# Mutating a Minibinder Against a Peptidase A2 Domain-Containing Protein

A leucine on a long target strand, gripped by both the helix and the sheet of its binder, was the landmark of this site. The target was a peptidase A2 domain-containing protein from a Dehalococcoidia bacterium, and the binder was an 89-residue miniprotein. All structures and binding outcomes described here came from computation, and none was measured.

Target sequence: MGTLTEVIGVVSSDRQRFEPVEALVDTGATYTMLPSSLLRDLGITPIETRTFILADGQSIQRDIGEAVVQIGDRALTTLVVFADDEAMPLLGAFTLEGFSLAPDPVRQQLVSVTALAVGILEVNQDGEVTQSLVDPHQKQSSARRA

Starting binder sequence: MRRRRRLSRRYIRRVRRRVFRELRRLARRIARILRENGFSKGSPRYEDTFLEYVDFDGARFVAHVTVKRDPNGNVKLVVALKLLNRERR

Predicted structure:
């Protein structure tokens, strides 16, 4: 399994500066995580503090802010976590969803995606599976036209 | 150069059926594993996210799956099914 990184641009709050950051694509991370010193230097400030549960069961608190992030030729506002300066920058699921991107493990790159369906599968204590399907946009905006 | 790919309602339904059939099997397995590892009513919430890729009829699809276990012990998979387009460079 190859490691996938993407160079993203982080735009200052006044939109006068832009900093390239190589981030690890990590769909297991809910939010994009960036060095706190970088975010503060770019004028990005926290909007709230959230608790995160680590793999070992410990909890930590981290600030979350809003940042404009550029991937390729597009720039969008996304939520970012103020991470330790030594931590590997991560490009998380929330940001990827906003850009409509997903990793393609065969091509080892981010590709655009078209949403087709949303569904919920529930398994009760007896092992019964129920399914409900939500079609977020497929009836109104199919991604393909002849 | 835009590719011309047809996503008819019938095609999407076929893809959806194939992917959700496999996901139902996975859901049962995950629920069994969680139960066997001591996740029961009253345990802390469990949440994890992963991708499941499916190749079907010459196209690649991805299911973004979020697994949640509520305090009542029910396991839920929230699934967003997406087509991977070929023209993102």
């Amino acid at each position: 399994m190859g490691t996938l990184t993407e160079v993203i641009g982080v735009v200052s709050s006044d939109r006068q500066r832009f900093e390239p950051v190589e981030a690890l694509v990590d769909t297991g991370a809910t939010y994009t995580m960036l060095p706190s010193s970088l975010l503060r230097d770019l004028g990005i400030t926290p909007i709230e503090t959230r608790t995160f549960i680590l793999a070992d069961g410990q909890s930590i608190q981290r600030d979350i802010g809003e940042a404009v992030v550029q991937i390729g030729d597009r720039a969008l506002t996304t939520l970012v976590v103020f991470a330790d300066d030594e931590a590997m920058p991560l490009l998380g699921a929330f940001t990827l969803e906003g850009f409509s991107l997903a990793p393609d493990p065969v091509r080892q790159q981010l590709v655009s995606v078209t949403a087709l369906a949303v569904g919920i599968l529930e398994v009760n204590q007896d092992g019964e599976v129920t399914q409900s399907l939500v079609d977020p946009h497929q009836k109104q905006s199919s991604a393909r036209r002849a | 150069m835009r590719r011309r790919r047809r996503l008819s309602r019938r095609y999407i339904r076929r893809v959806r059926r194939r992917v959700f059939r496999e996901l139902r099997r996975l859901a049962r397995r995950i629920a069994r594993i969680l139960r066997e590892n001591g996740f029961s009513k009253g345990s802390p919430r469990y949440e994890d996210t992963f991708l499941e890729y499916v190749d079907f009829d010459g196209a690649r699809f991805v299911a973004h799956v979020t697994v949640k276990r509520d305090p009542n012990g029910n396991v839920k998979l929230v699934v967003a099914l997406k087509l991977l387009n070929r023209e993102r460079r």

That leucine, target Leu116, lay against binder Ile12, Phe61, Leu81 and Leu83. The binder's third strand and following loop made backbone hydrogen bonds along the target from Ser112 to Val123, while its helix covered target Leu121 and Val129. Each step mutated the binder, starting from the best design so far, and was judged against that design.

## 1. Ala31→Thr/Leu84→Ile

Ala31→Thr/Leu84→Ile was predicted to destabilize the complex. In the helix, Thr31 touched target Val123 as alanine had. On the third strand, Leu84 had rested against target Asp104, Val111 and Val113, whereas isoleucine reached only Val111. Branching nearer the backbone may have spoiled that fit, although the two mutations were not separated.

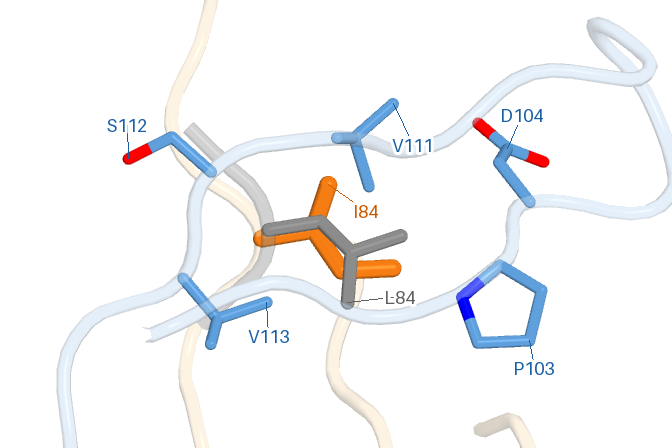
Leu84→Ile beside target Asp104, Val111 and Val113, with the old side chain gray, the new one orange and target residues blue. Only one of the repeated predictions is pictured each time, with dashes for its possible hydrogen bonds; some don't hold up in repeat predictions, and the text doesn't count them.

## 2. Arg4→Ile/Leu84→Phe

With Arg4→Ile/Leu84→Phe, the design was less likely to bind, by the model. Loop position 4 had no lasting target contact in either form, and Phe84 kept leucine's partners. The contacts did not explain the loss, though the rigid ring may have fitted less comfortably.

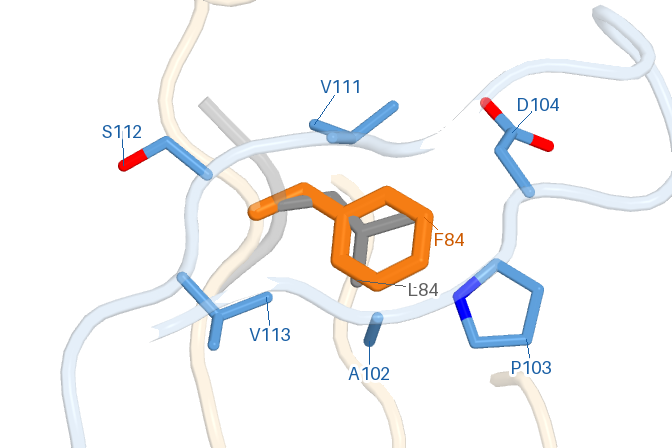
Leu84→Phe among target Asp104, Val111 and Val113.

## 3. Arg4→Lys/Leu7→Ala

Arg4→Lys/Leu7→Ala was predicted to be tolerated, without benefit. Both positions lay in the N-terminal loop, where alanine gave up only a glancing touch on target Leu116. Binder Arg16 gained a salt bridge to target Asp135, but the starting design remained the best so far.

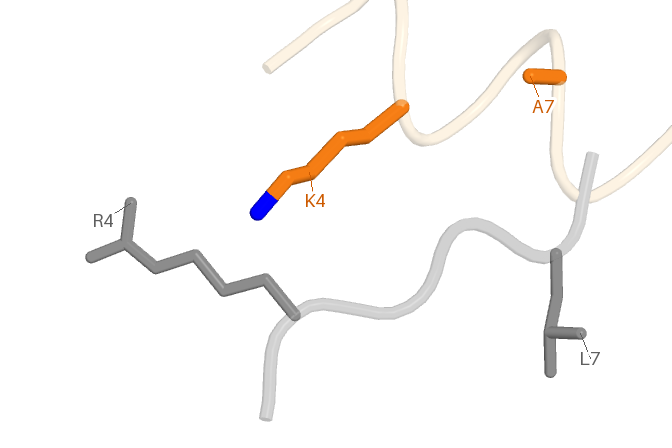
Arg4→Lys/Leu7→Ala, with the old binder laid onto the new pose and no target residue near enough to draw.

## 4. Lys82→His

Lys82→His was predicted to be severely damaging. This third-strand lysine had formed a salt bridge with target Glu97 and touched Val113. Histidine, shorter and mostly uncharged, instead hydrogen-bonded to the Glu97 backbone and touched target Ala115. The binder shifted, separating its Tyr53 from target Pro103 and Pro105 and breaking the salt bridge from its Arg60 to target Asp104. New contacts with target Thr77 and Phe94 apparently did not compensate.

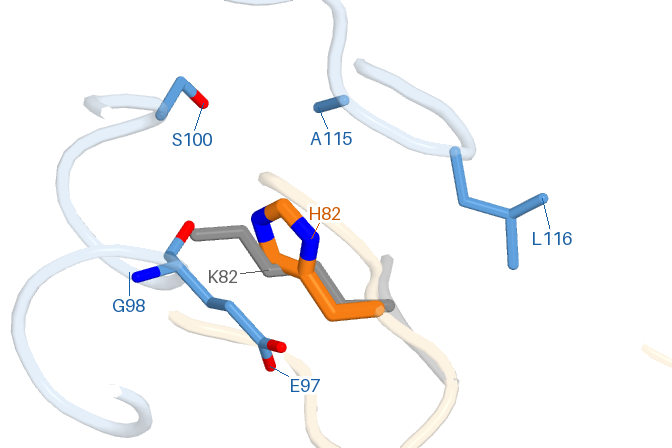
Lys82→His near target Glu97 and Ala115, with the old binder laid onto the new pose.

## 5. Leu84→Lys

By the model, Leu84→Lys left the design far less likely to bind, and no reliable bound arrangement emerged. Although target Asp104 offered a nearby negative charge, leucine had also covered target Val111 and Val113. Burying a charged group against those valines was probably costly.

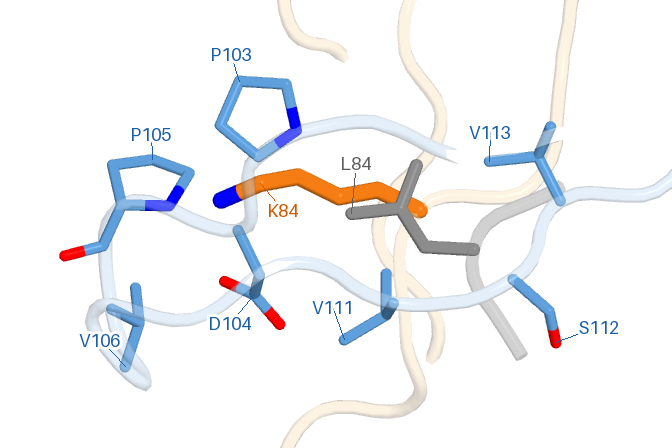
Leu84→Lys, laid onto the earlier pose, beside target Asp104, Val111 and Val113.

## 6. Arg4→Ile/Leu51→Glu

Arg4→Ile/Leu51→Glu was predicted to be neutral and was not kept. Position 4 again stayed clear of the target. On the first strand, Leu51 had touched target Thr27 and Pro103; glutamate left the proline but added a hydrogen bond to the threonine, plausibly an even trade.

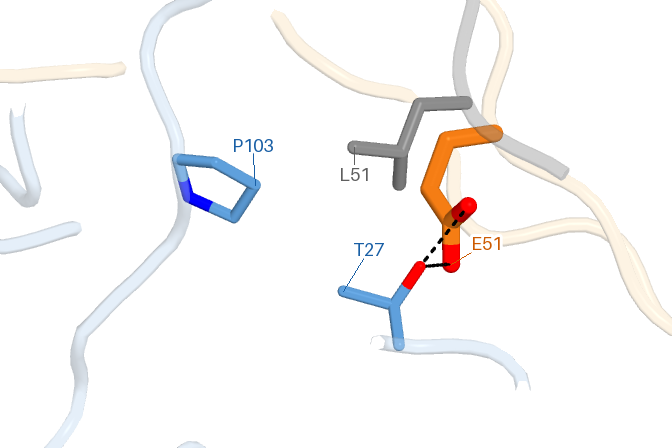
Leu51→Glu beside target Thr27 and Pro103.

## 7. Arg6→Asn

After Arg6→Asn, the design was about as likely to bind, by the model. Neither residue engaged the target steadily from this loop position, so there was probably little to gain or lose.

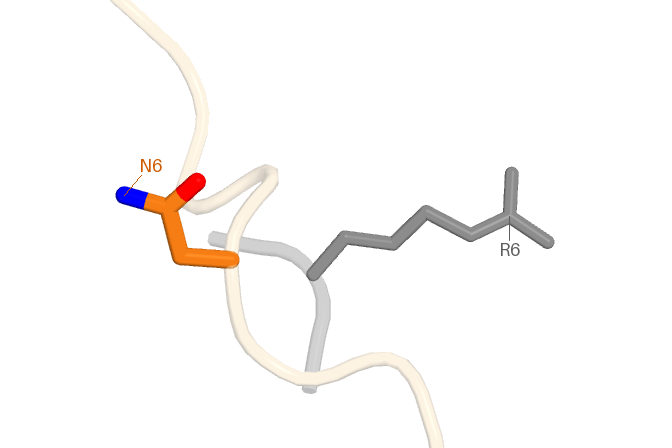
Arg6→Asn, with the old binder laid onto the new pose and no target residue within drawing range.

## 8. Leu81→Phe

Leu81→Phe was predicted to destabilize the complex greatly, and the binder could not be placed with confidence. In the middle of the third strand, Leu81 had made backbone hydrogen bonds with target Leu116 and Ala117 while leaning on Leu116. A bulkier ring may have kept the strands from closing together.

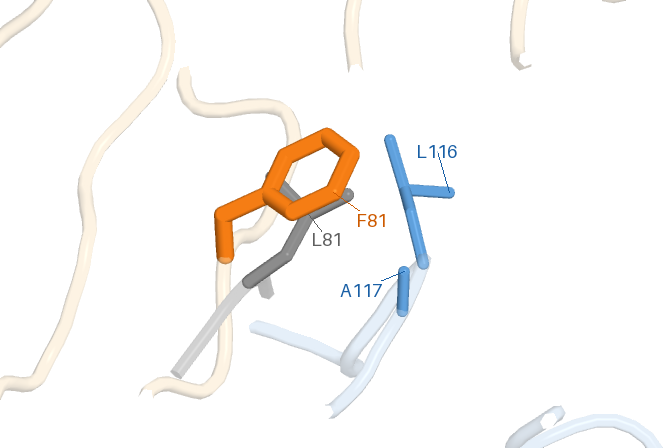
Leu81→Phe beside target Leu116 and Ala117.

## 9. Arg6→Leu/Leu77→Lys

The pair Arg6→Leu/Leu77→Lys was predicted to be highly damaging, leaving no dependable pose. Arg6 had been outside the interface, whereas Leu77, on the third strand, had met target Leu121 through both backbone pairing and packing. A charge against that leucine was the likelier cause, though it was not tested alone.

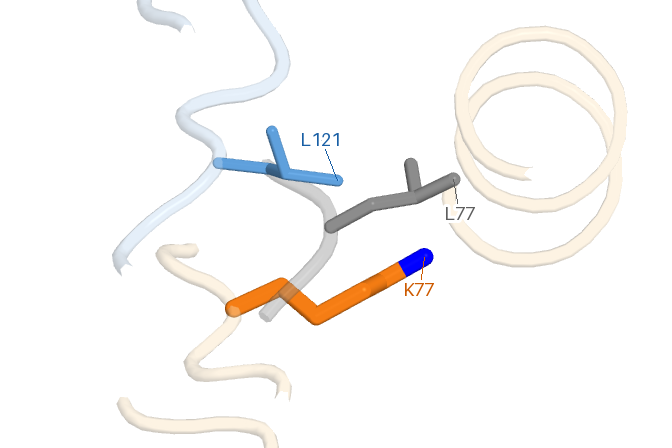
Leu77→Lys next to target Leu121.

## 10. Val75→Ala/Leu81→Gln

Val75→Ala/Leu81→Gln made binding much less likely, by the model, and the binder's placement became uncertain. Both residues had paired with the target strand, Val75 at target Val123 and Leu81 at target Leu116 and Ala117. Alanine favors strands less than valine does, and glutamine is a polar neighbor for a leucine, so either could have contributed.

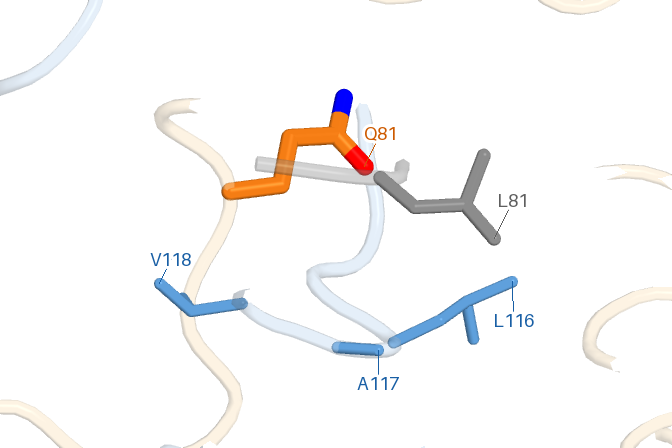
Leu81→Gln, laid onto the earlier pose, near target Leu116, Ala117 and Val118.

## 11. Tyr53→Asp

A large destabilization was predicted for Tyr53→Asp. From the first strand, tyrosine had hydrogen-bonded to the backbone of target Pro103 and lain against Pro105. Aspartate only grazed Pro105, and binder Leu84 lost contact with target Asp104 and Val113. A short carboxylate probably could replace neither the ring's surface nor the hydroxyl's reach.

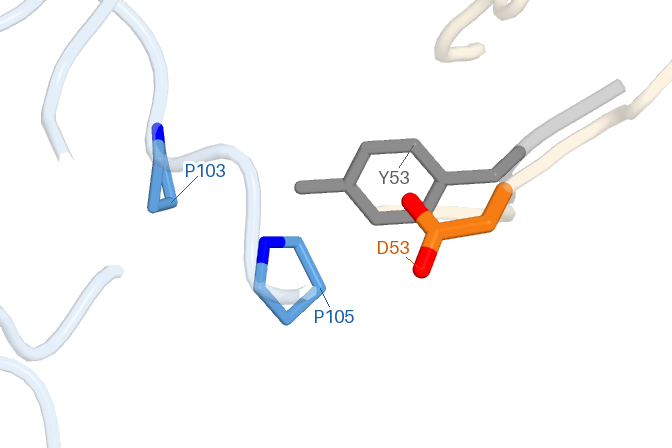
Tyr53→Asp beside target Pro103 and Pro105.

## 12. Leu84→Asn/Asn85→Glu

Leu84→Asn/Asn85→Glu was predicted to be very damaging, and no trustworthy complex resulted. Just past the third strand, Asn85 had hydrogen-bonded to target Ser112 and Thr114. Glutamate lacks asparagine's side-chain donor, while Asn84 offered little nonpolar surface to the target valines. Either change might have loosened this end of the pairing.

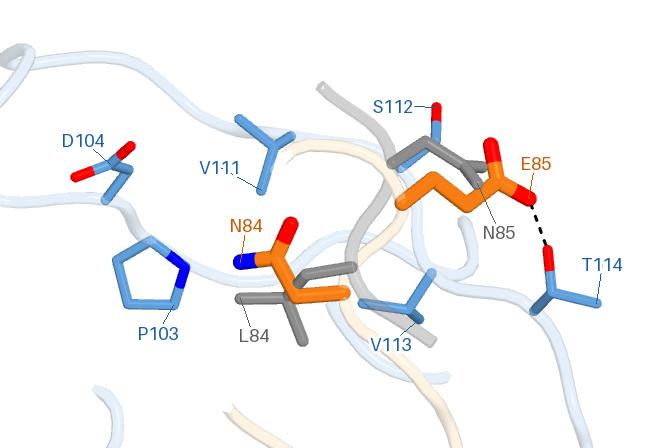
Leu84→Asn/Asn85→Glu along target Val111, Ser112, Val113 and Thr114.

## 13. His64→Phe

His64→Phe was predicted to stabilize the complex and became the best design so far. On the second strand, histidine had only brushed target Glu97 and Ala102. Phenylalanine settled against both and reached target Leu96, suggesting that this patch suited a nonpolar ring. Binder Thr49 also gained a backbone hydrogen bond to target Thr30 and contact with Ala93.

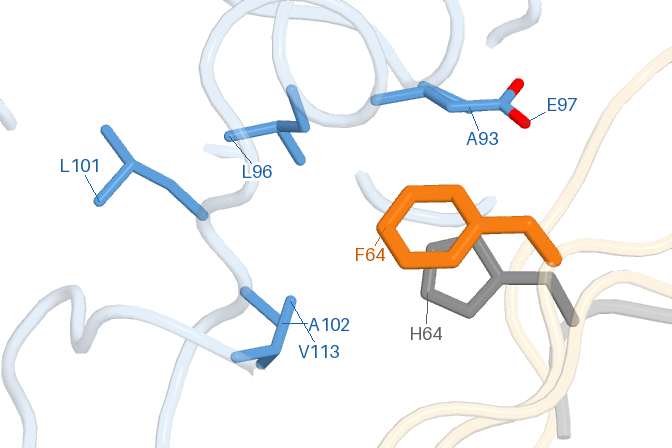
His64→Phe among target Leu96, Glu97 and Ala102.

## 14. Phe20→Tyr/Phe64→Tyr

With Phe20→Tyr/Phe64→Tyr, binding was less likely, by the model, so both phenylalanines stayed. In the helix, Tyr20 kept its contacts with target Gly119, Leu121 and Gln131 and added a hydrogen bond to the Gly119 backbone. Tyr64 bonded to the backbone of target Leu101 but left Leu96 and Ala102. The new bonds may not have repaid the lost packing and the cost of stripping water from the hydroxyls.

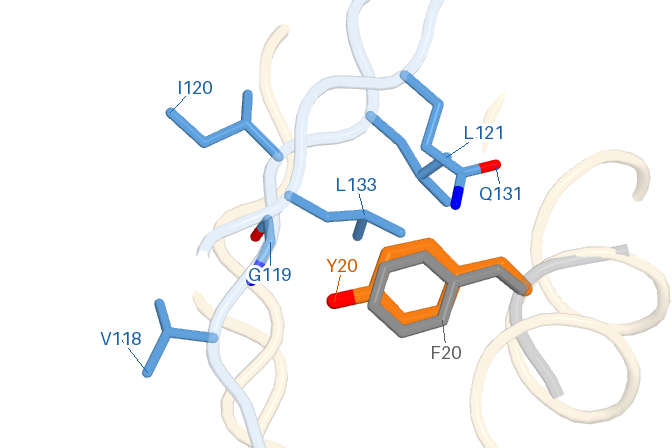
Phe20→Tyr near target Gly119, Leu121, Gln131 and Leu133.

## 15. Arg35→Phe/Val79→Ile

Arg35→Phe/Val79→Ile was predicted to be advantageous, and both mutations were carried forward with Phe64. In the helix, Phe35 lay against target Asn124 and Gln125, which arginine had scarcely reached. On the third strand, Ile79 preserved the backbone pairing with target Gly119 and extended to Leu121. Both added packing, so neither could take sole credit.

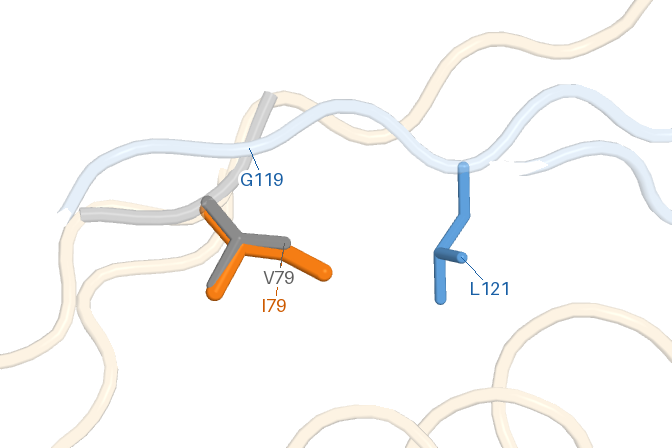
Val79→Ile beside target Gly119 and Leu121.

## 16. Lys82→His

Made on the new best design so far, Lys82→His was predicted to be tolerated, though it was not adopted. Histidine gave up the salt bridge to target Glu97 and lay along Val113, Thr114 and Ala115. The contrast with step 4 suggested that the intervening mutations had made the pose less dependent on that bridge.

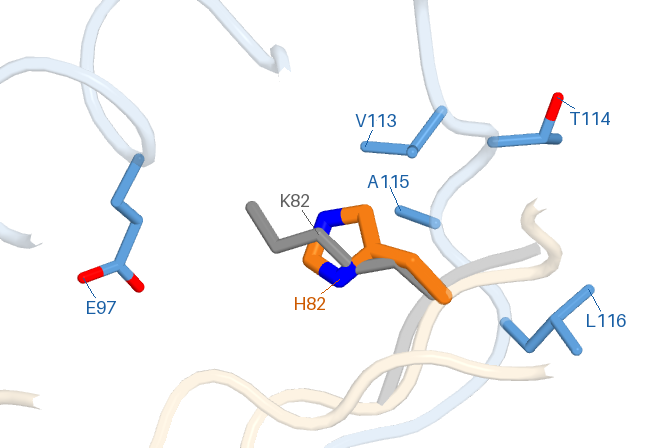
Lys82→His near target Glu97, Val113, Thr114 and Ala115.

## 17. Ala27→Leu/Arg28→Asp

Ala27→Leu/Arg28→Asp was predicted to destabilize the complex severely, leaving its geometry unresolved. In the helix, Ala27 had faced target Leu121 and Arg28 had lain on target Val129. Leucine may have crowded a tight space, or aspartate may have lacked the reach of arginine's long chain.

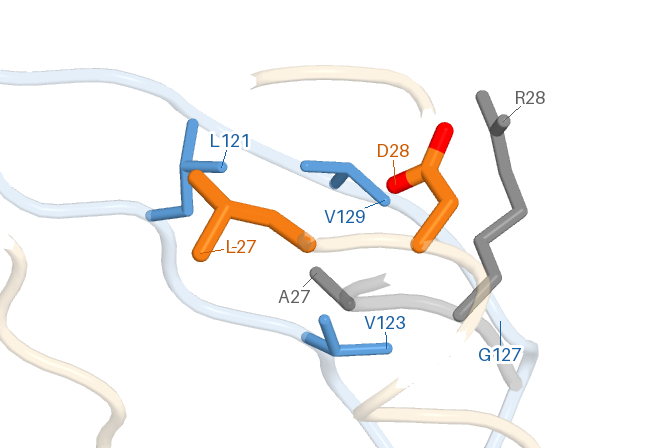
Ala27→Leu/Arg28→Asp, laid onto the earlier pose, near target Leu121, Val123 and Val129.

## 18. Asp48→Ser/Lys76→Arg

By the model, Asp48→Ser/Lys76→Arg left the likelihood of binding about unchanged, and neither mutation was retained. On the first strand, serine lost aspartate's hydrogen bond to target Thr30. On the third, arginine kept lysine's contact with target Ile120 and added a salt bridge to Glu122. The effects may have cancelled, or both may have been small.

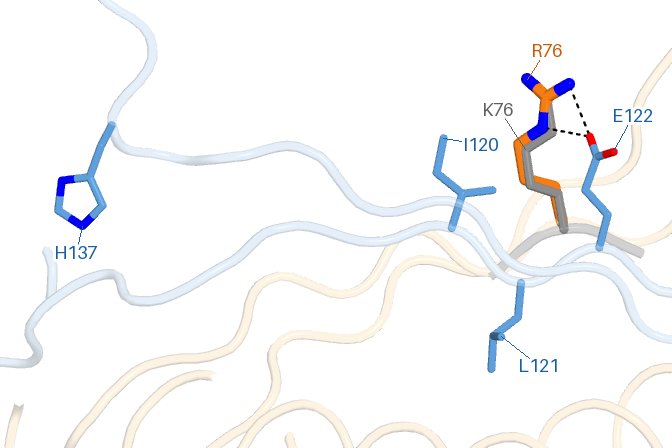
Lys76→Arg beside target Ile120 and Glu122.

## 19. Asp70→Leu/Lys82→His

Asp70→Leu/Lys82→His was predicted to be tolerated but brought no gain. On the second strand, Leu70 replaced a like-charge approach to target Glu122 with packing, while His82 again lacked the salt bridge to target Glu97. Elsewhere, binder Leu51 gained contact with target Leu96 and Ala102, but binder Phe20 left target Gly119 and Leu121. Contact seemed to have been redistributed rather than improved.

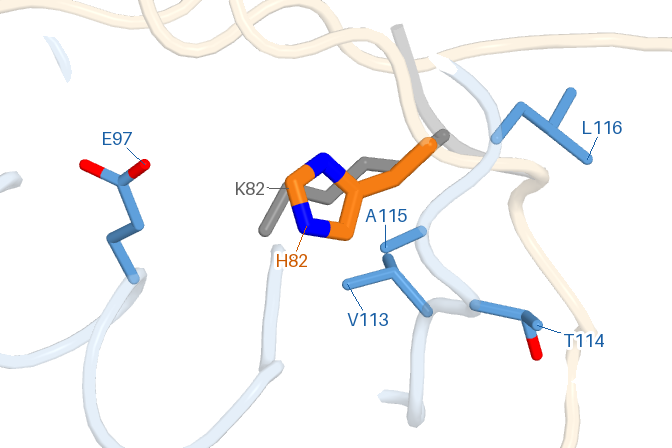
Lys82→His with target Glu97, Val113, Thr114 and Ala115.

## The resulting design

The best design overall came from step 15. It carried Arg35→Phe/His64→Phe/Val79→Ile, had a confidently predicted interface, and was more likely to bind than the starting design, by the model.

Final binder sequence: MRRRRRLSRRYIRRVRRRVFRELRRLARRIARILFENGFSKGSPRYEDTFLEYVDFDGARFVAFVTVKRDPNGNVKLVIALKLLNRERR

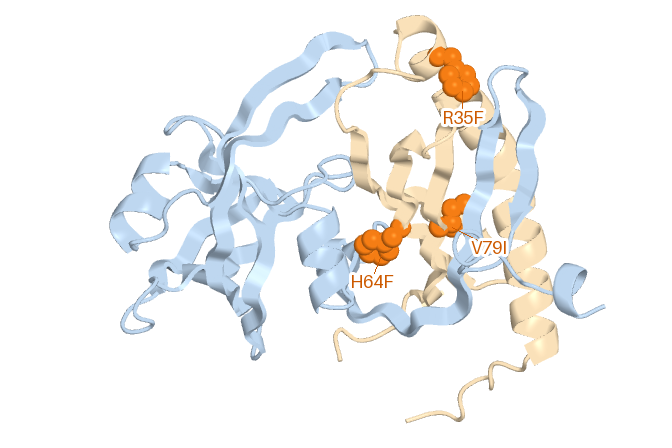
The final complex, with the target pale blue, the binder pale orange and the side chains of Arg35→Phe/His64→Phe/Val79→Ile as orange spheres.

## What the predictions favored

The predictions favored a binder strand paired with the target from Ser112 to Val123 and lined with closely fitting aliphatic side chains. Binder Leu77 and Ile79 lay by target Leu121, binder Leu81 by target Leu116, and binder Leu84 by target Val111, with binder Asn85 supplying hydrogen bonds at the end. Every variant that replaced Leu81 or Leu84 fared worse, even when the replacement was nonpolar.

Around that strand, the preferred design placed aromatic rings: binder Tyr53 at target Pro103 and Pro105, binder Phe64 at target Leu96 and Glu97, and binder Phe20 at target Gly119 and Leu121. Binder Phe35, at target Asn124 and Gln125, was supported only jointly with Ile79. Binder Lys82, opposite target Glu97, mattered in the starting design but could later give way to histidine, while changes confined to the N-terminal loop made little difference.

The predictions argued against charged or polar residues at the strand's leucines, a ring at position 81 and a short acid at position 53. They also disfavored tyrosines together at binder positions 20 and 64, and bulk at 27 combined with an acid at 28. Added hydrogen bonds and salt bridges did not ensure a predicted gain; the gains came with added nonpolar packing around an intact strand pairing.